Reading an Antibody Interface on a Staphylococcal Glycosyltransferase

Let's begin with a serine. It sits on a helix of our target, a small polar residue among bulky and charged neighbors, and the third light-chain loop of our starting antibody gathers around it. The target is a glycosyltransferase family 2 protein from Staphylococcus, possibly just one domain of it.

Here is the target sequence: MEKLLSIVVPVYNNAYFLETCIESINKLNINKDKIEAIFVDDRSSDNSLEIVESFATKYDFIKVIQLAENTGSPS

And here is the starting antibody Fv: VH: EVQLVESGGGLIQPGGSLRLSCVVSGFTISSYSISWIRQAPGKGLEWVSVITRRGSTHYADSVKGRFTISRDSSQNTLYLQMNSLRAEDTAVYYCARKQRSEVAWGQGTLVTVSS VL: DIQMTQSPSPLSASVGDRVTITCQASQDGFSFFNWYQQKPGKAPKLLIHDATELQAGVPSRFSGSGSGTDFTFTISSLQPEDIATYYCQQEKNFPWTFGGGTKVEIK

Structure prediction before any mutation:
Amino acid sequence: MEKLLSIVVPVYNNAYFLETCIESINKLNINKDKIEAIFVDDRSSDNSLEIVESFATKYDFIKVIQLAENTGSPS
Amino acid sequence: EVQLVESGGGLIQPGGSLRLSCVVSGFTISSYSISWIRQAPGKGLEWVSVITRRGSTHYADSVKGRFTISRDSSQNTLYLQMNSLRAEDTAVYYCARKQRSEVAWGQGTLVTVSS
Amino acid sequence: DIQMTQSPSPLSASVGDRVTITCQASQDGFSFFNWYQQKPGKAPKLLIHDATELQAGVPSRFSGSGSGTDFTFTISSLQPEDIATYYCQQEKNFPWTFGGGTKVEIK
């Protein structure tokens, strides 16, 4: 499906920002099939990745990309 | 029709192991995040574990290190491997899928841990 | 971990009464909050997601309100078929946690 809005969000030790950010996206008055929010984790050491994973389970418009040694590449 | 059917429950002694299965139909298992949720007899609901769409796994503190969630996309089946079982693990175990307002639960499988 | 304190438990009310159940989260849950209904021997049924959003097919006498740490579930006019246990749940952080439940009985 073609997206009207694509948001790329950096994730690095910024847990509180992520919660506020995701709530704001979820409250947007837009068809959620037309948006995507891509959270790119740069190997966080806090619970930032765990937080975005929690939201990605519930909201299919939330996608997680981990910049990890397993793949060696960003997004 | 979306369906989730749990199996593999039973009576086991403390310290034992048991593997639960949740066969799903009406959707591809890897396209959704799926959880295990349990309920001890006469008690409330407790989330146990989830495997996410991208394959990451998360656990409740009470089961970390003892339980392992996994899936097999070729069999459209979710698993919960339960090791080092304790009396407090006695519960009905549900698998459940929730995404936005879409929700489906299985009917549960009973695990009883008793000597 | 986010702890959920749910009250009252239990609750007896008459048909037609307004029933109010509250949950208090130990941390800011924003709006990532659900209400479930469970009848004996059955799997839980989601009634409300994201604190206020009524599931399709759920009667309009059910509603949810609140955000942050204080959440309220209301049945505007209790019906006999509403005998059940009701659970709140936060889905902001792992581990996802449920309230202790409120058993609603009709006297």

Every structure here is a prediction, and every verdict on binding comes from scoring those modelled interfaces, with nothing measured. Antibody residues carry H: or L: for heavy or light chain and are numbered sequentially along each chain. Target residues have no prefix, so our serine is Ser54. Each design is compared with the parent, the best design up to that point.

We start with H:R54L in CDR-H2 and L:F30W in CDR-L1, a pair computed to be unfavorable. In the parent, H:Arg54 forms a salt bridge with Glu53 and rests against Val64, while L:Phe30 lies on Tyr16, Glu19 and Glu23. Leucine gives up the charge and tryptophan needs more room, but the model cannot place this antibody reliably, so we cannot say which matters.

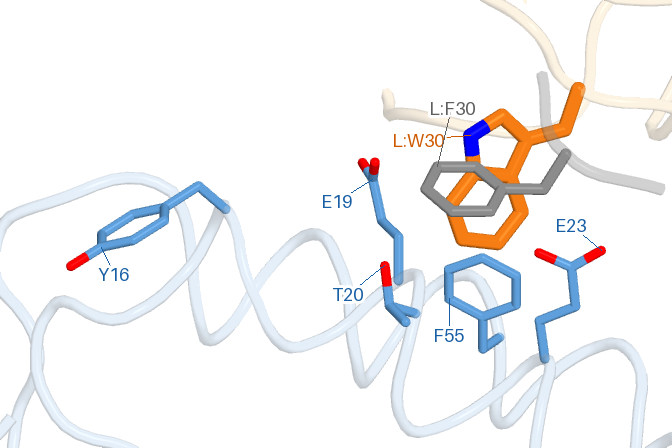
L:F30W near Tyr16, Glu19 and Glu23, with the old side chain in gray, the new one in orange and target residues in blue. Only one of the repeated predictions is pictured each time, with dashes for its possible hydrogen bonds; the text counts only contacts that most of the models share.

Next come H:K98L in CDR-H3 and L:K92Y in CDR-L3. The computed effect is unfavorable. Heavy position 98 only grazes Thr57 and Lys58 with either side chain. The tyrosine keeps the lysine's packing on Glu19 and Phe55, trading a salt bridge to Glu19 for a hydrogen bond. Elsewhere, H:Arg100 loses its salt bridge to Asp60, so the cost may lie partly in a disturbed CDR-H3.

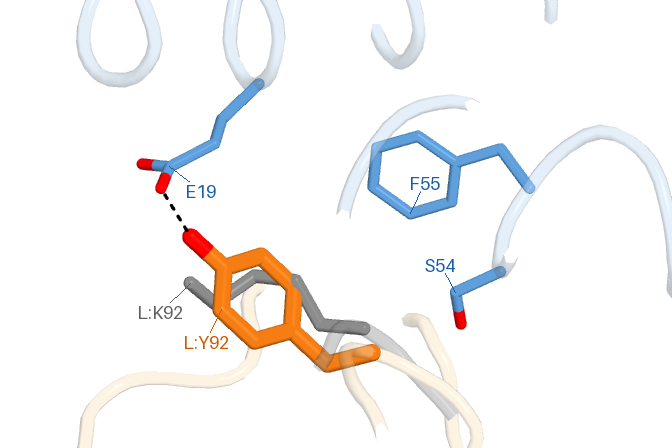
L:K92Y beside Glu19, Ser54 and Phe55.

Now take L:F30L with L:F94A, computed to be strongly unfavorable. L:Phe94, in CDR-L3, normally covers Glu50, Glu53 and Ser54, and alanine is too short to replace that surface. No trustworthy pose emerges. Lost packing is a plausible cause, though two rings disappear at once.

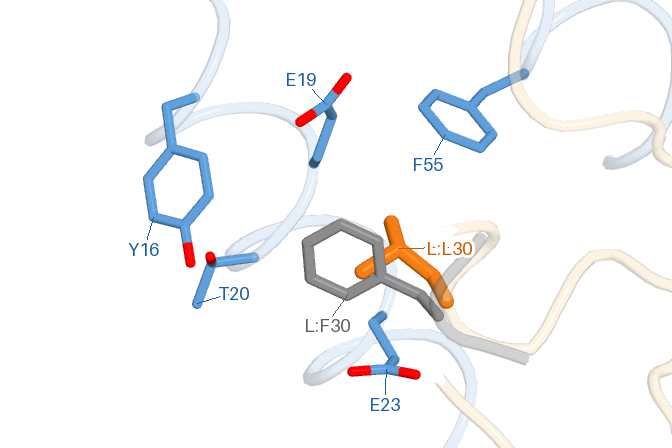
L:F30L laid onto the parent's pose, near Tyr16, Glu19 and Glu23.

For H:R53P with L:W96R, the computed result is strongly unfavorable. In the parent, H:Arg53 of CDR-H2 hydrogen-bonds to the backbone of Ala56 and Ile62, which proline cannot do. L:Trp96 of CDR-L3 bonds to Ser54 and packs against it and Thr57, and arginine would put a flexible charge in place of that flat ring. The placement is too uncertain to show what actually gives way.

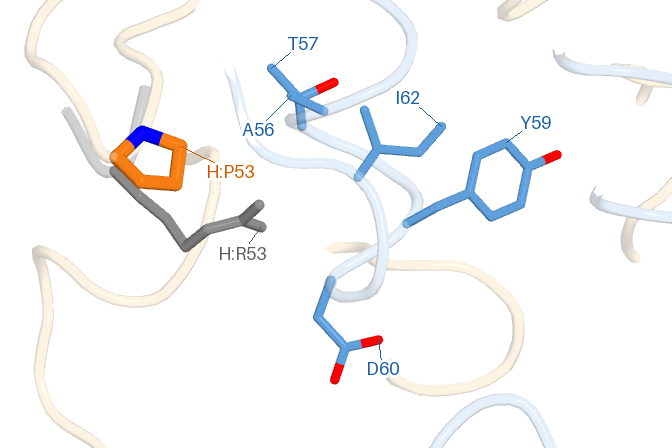
H:R53P laid onto the parent's pose, near Ala56, Asp60 and Ile62.

Combining H:R100I with L:S31W is computed to be unfavorable. From CDR-H3, H:Arg100 reaches Lys32 and forms salt bridges with Asp33 and Asp60, whereas isoleucine merely packs on Lys58 and Tyr59. In CDR-L1, the serine's hydrogen bonds to Glu23 vanish, and tryptophan finds no lasting partner. Both mutations remove polar contacts to acidic residues, which probably explains the decline.

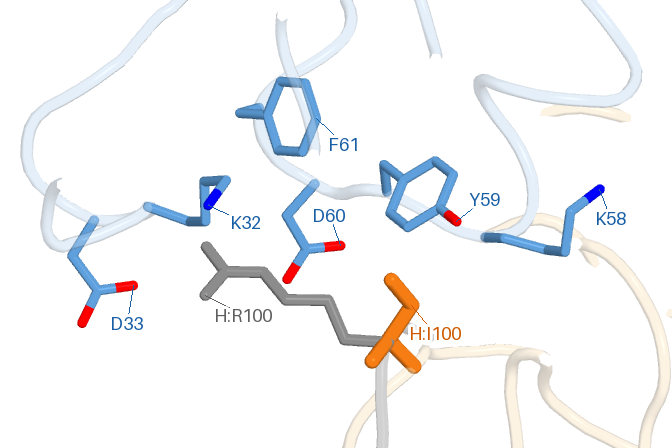
H:R100I with Lys32, Asp33, Lys58, Tyr59 and Asp60.

What about L:S31N with L:N93T? This pair is computed to be neutral. Asparagine at light position 31 drops the bonds to Glu23, and position 93, in CDR-L3, only brushes the target before and after. H:Arg53 gains a salt bridge to Asp60 while H:Arg100 loses one to Asp33, so the changes may simply cancel. We keep the parent.

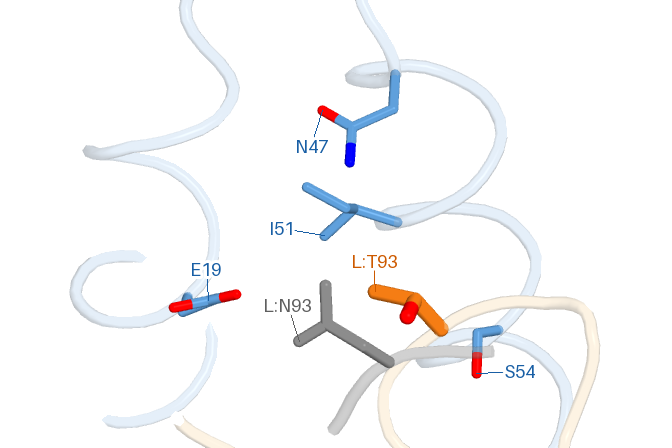
L:N93T near Glu19, Asn47, Ile51 and Ser54.

H:Q99H and L:E91S together come out unfavorable in the computation. H:Gln99, in CDR-H3, lies against Asp60. L:Glu91, in CDR-L3, packs on Lys58 and bonds through its backbone to Ser54 and Lys58. Serine removes a long acidic side chain from beside a lysine, a possible cost, but the model settles on no dependable arrangement to check.

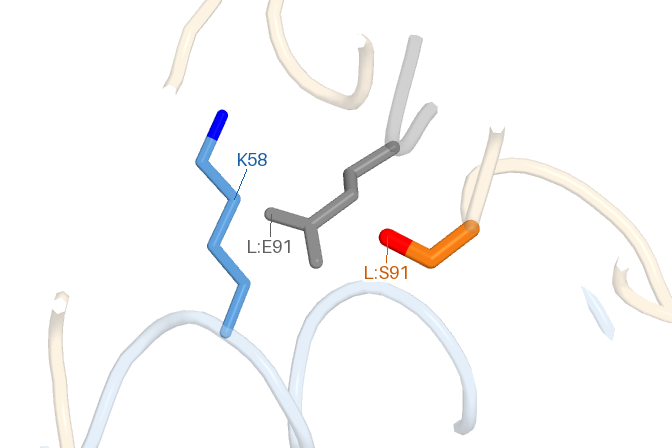
L:E91S next to Lys58.

Within CDR-H2, the pair H:R53V and H:R54L is computed to be unfavorable. Valine cannot make the arginine's hydrogen bonds to the target backbone and has no steady contact. Leucine loses the salt bridge and only skims Glu53. Farther away, L:Glu91 loses its bond to Ser54. Greasy side chains seem a poor match for this polar patch.

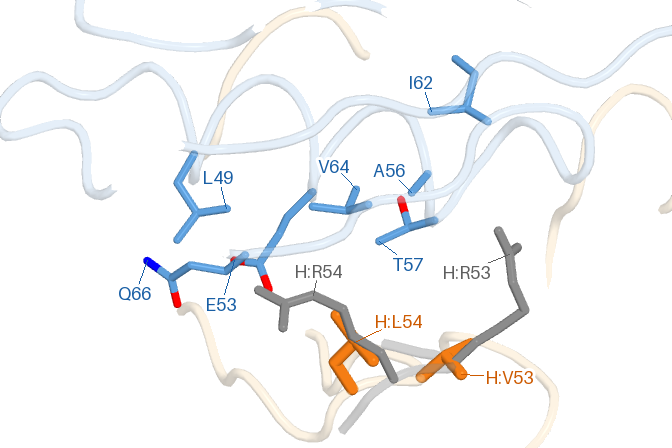
H:R53V and H:R54L near Glu53, Ala56, Ile62 and Val64.

We turn to H:R100S with L:F94L, where the computed change is unfavorable. Serine retains only packing on Tyr59, without the arginine's salt bridges. Leucine still touches Ser54 but no longer covers Glu50 or Glu53, and CDR-H2 loses packing on Glu53 too. Both replacements appear to lack the reach of the originals.

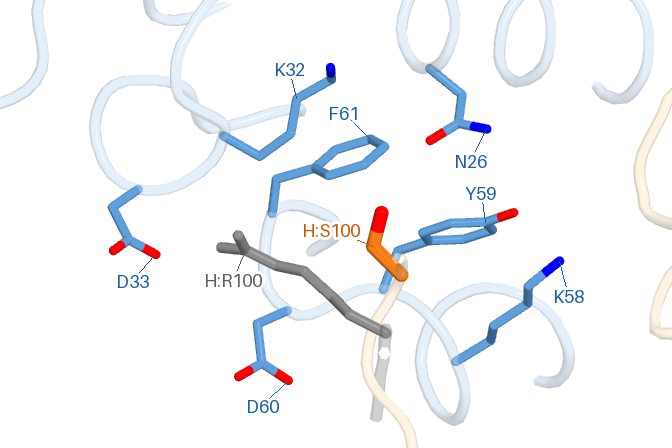
H:R100S near Lys32, Asp33, Tyr59 and Asp60.

Put L:K92Y together with L:N93T, and the design is computed to be favorable. The tyrosine gives up the Glu19 salt bridge but packs across Glu19, Ile51 and Phe55, keeping the backbone bond to Ser54. Threonine now rests on Ile51 as well, and H:Arg53 picks up Asp60. Covering hydrophobic Ile51 is a likely benefit. Each mutation has appeared with another partner without a gain, so neither earns the credit alone. This becomes the parent.

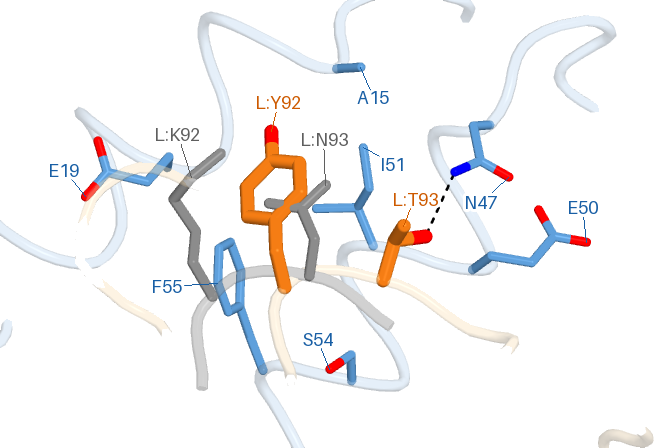
L:K92Y and L:N93T with Glu19, Ile51, Ser54 and Phe55.

On that parent we try H:R54E and L:F30L, and the computed outcome is favorable. The salt bridge to Glu53 and packing on Val64 go, leaving the glutamate just brushing Ile62 and Lys63. Leucine loses the ring's contact with Glu19. Meanwhile L:Ser31 bonds to Glu19 and L:Phe32 packs on Tyr59. An acid near Lys63 might help, but the contacts do not really explain the gain. Both mutations carry forward.

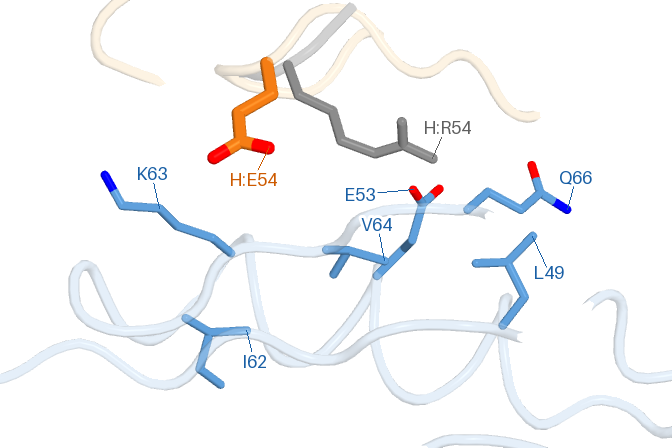
H:R54E near Glu53, Ile62, Lys63 and Val64.

Two histidines in CDR-L3, L:Y92H and L:F94H, are computed to be strongly unfavorable. In the parent, the tyrosine covers Ile51 and Phe55, and the phenylalanine covers Glu50, Glu53 and Ser54. Histidine is smaller and more polar, so it may cover this helix poorly. That remains an inference, since the predicted docking is unreliable.

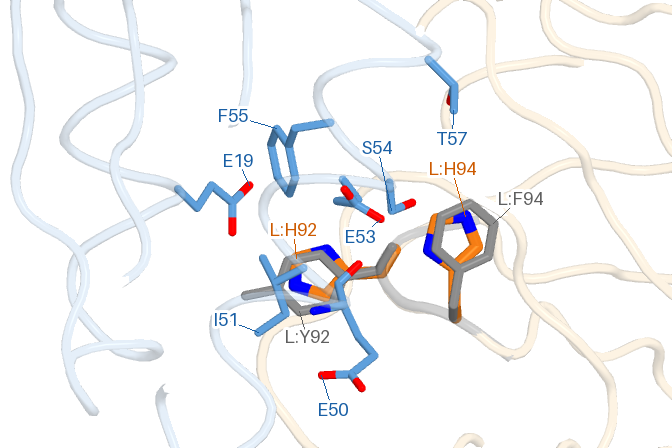
L:Y92H and L:F94H laid onto the parent's pose, along Glu50, Ile51, Ser54 and Phe55.

Back in CDR-H2, H:E54N with H:S56V makes no appreciable computed difference. Asparagine holds no stable contact where glutamate had only faint ones. Valine replaces the serine's hydrogen bond to Glu53 with packing, and H:His58 loses its bond there too. This edge seems fairly tolerant, and the parent stands.

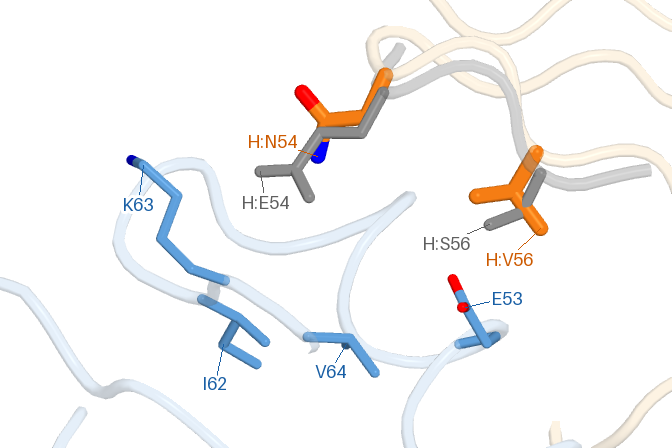
H:E54N and H:S56V near Glu53, Ile62 and Lys63.

Consider H:H58Y in CDR-H2 with L:G29I in CDR-L1, a combination computed to be strongly unfavorable. Tyrosine preserves the histidine's bond and packing with Glu53 and adds Glu50. Isoleucine has no persistent contact where glycine grazed Glu19. The bonds from L:Ser31 to Glu19 and from H:Arg53 to the Tyr59 backbone disappear. Replacing a flexible glycine could strain the loop, though these contacts hardly account for so large a drop.

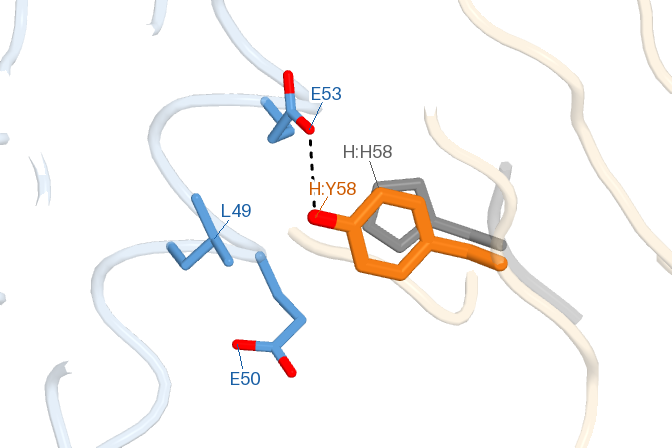
H:H58Y beside Leu49, Glu50 and Glu53.

Within CDR-L1, L:L30F and L:F32Y are computed to be favorable. The restored L:Phe30 packs on Glu19, where leucine had no steady contact. At position 32, tyrosine keeps the packing on Phe55 and Lys58, gives up Tyr59, and hydrogen-bonds to both Glu19 and Glu23. A ring tipped with a hydroxyl seems well suited to this border between hydrophobic and acidic surface, although the two mutations share the result. We adopt this as the parent.

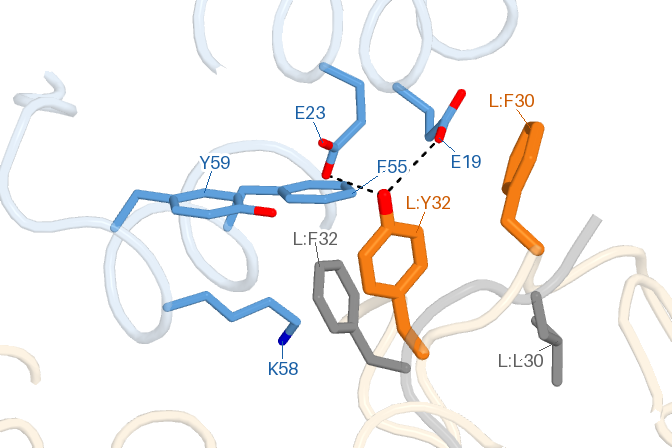
L:L30F and L:F32Y with Glu19, Glu23, Phe55 and Lys58.

With H:Q99Y and L:T93W, the computed effect is strongly unfavorable. The glutamine packs on Lys58 and bonds to Asp60, and tyrosine does both while also reaching Thr57. Tryptophan spreads from Ile51 onto Asn47 and Glu50. CDR-H2, however, loses packing on Lys63 and Glu50. The added bulk may shift the fit, but the contacts alone leave the size of the loss unexplained.

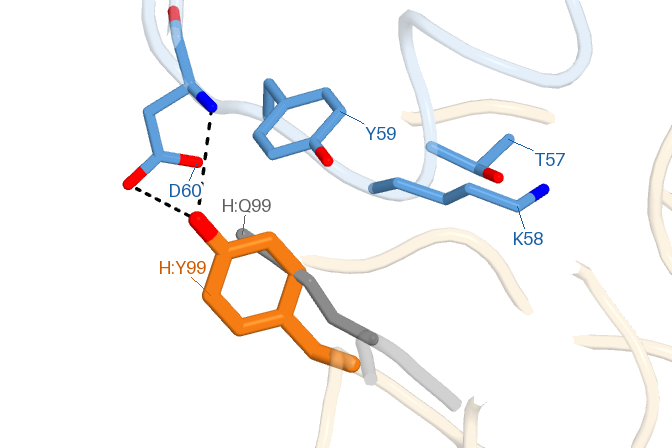
H:Q99Y with Thr57, Lys58, Tyr59 and Asp60.

Now pair H:Q99H with L:Y92V, which is computed to be strongly unfavorable. Histidine keeps the bond to Asp60 but no longer packs on Lys58. Valine keeps the backbone bond to Ser54 and loses the tyrosine's packing on Glu19, Ile51 and Phe55. H:Arg53 and H:Arg100 also lose their bonds to Tyr59. Uncovering the hydrophobic patch is a likely contributor.

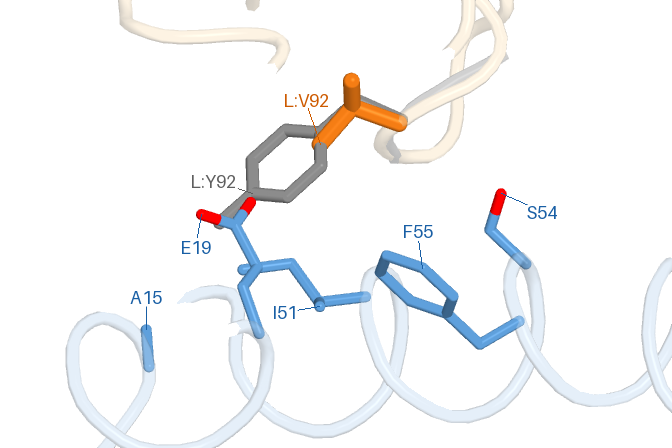
L:Y92V near Glu19, Ile51, Ser54 and Phe55.

The best design overall is therefore the parent that acquired L:F32Y. It differs from the start by H:R54E, L:F32Y, L:K92Y and L:N93T, with L:Phe30 restored. It is computed to be far more favorable than the starting antibody, and its interface is modelled with confidence.

Its sequence is: VH: EVQLVESGGGLIQPGGSLRLSCVVSGFTISSYSISWIRQAPGKGLEWVSVITREGSTHYADSVKGRFTISRDSSQNTLYLQMNSLRAEDTAVYYCARKQRSEVAWGQGTLVTVSS VL: DIQMTQSPSPLSASVGDRVTITCQASQDGFSYFNWYQQKPGKAPKLLIHDATELQAGVPSRFSGSGSGTDFTFTISSLQPEDIATYYCQQEYTFPWTFGGGTKVEIK

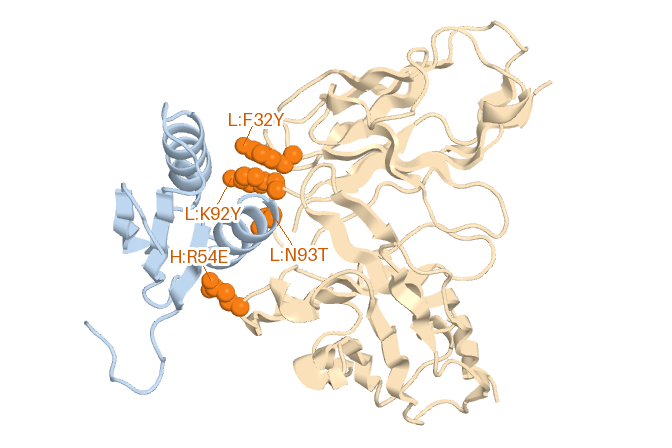
The whole final complex, with the target in pale blue, the antibody in pale orange and side chains that differ from the start as orange spheres.

So what does this target want? The predictions favor a CDR-L3 that covers the helix around Ser54, with large rings at L:Tyr92, L:Phe94 and L:Trp96, a compact L:Thr93 on Ile51, and the backbone of L:Glu91 and L:Tyr92 bonding to the serine. Beside it, they favor L:Tyr32, whose ring meets Phe55 and whose hydroxyl can reach Glu19 and Glu23, accompanied by L:Phe30.

From the heavy chain, the predictions favor long polar side chains at H:Arg53, H:Gln99 and H:Arg100 around Lys58, Tyr59 and Asp60, with H:His58 against Glu53. Heavy position 54 accepts glutamate or asparagine, and its original salt bridge appears dispensable.

Since mutations always come in pairs here, the cautions are inferences. The predictions argue against shrinking the CDR-L3 rings or swapping them for histidine or arginine, replacing H:Arg53 or H:Arg100 with short uncharged residues, and adding bulk at L:Gly29, L:Thr93 or H:Gln99, even when that bulk touches more of the target.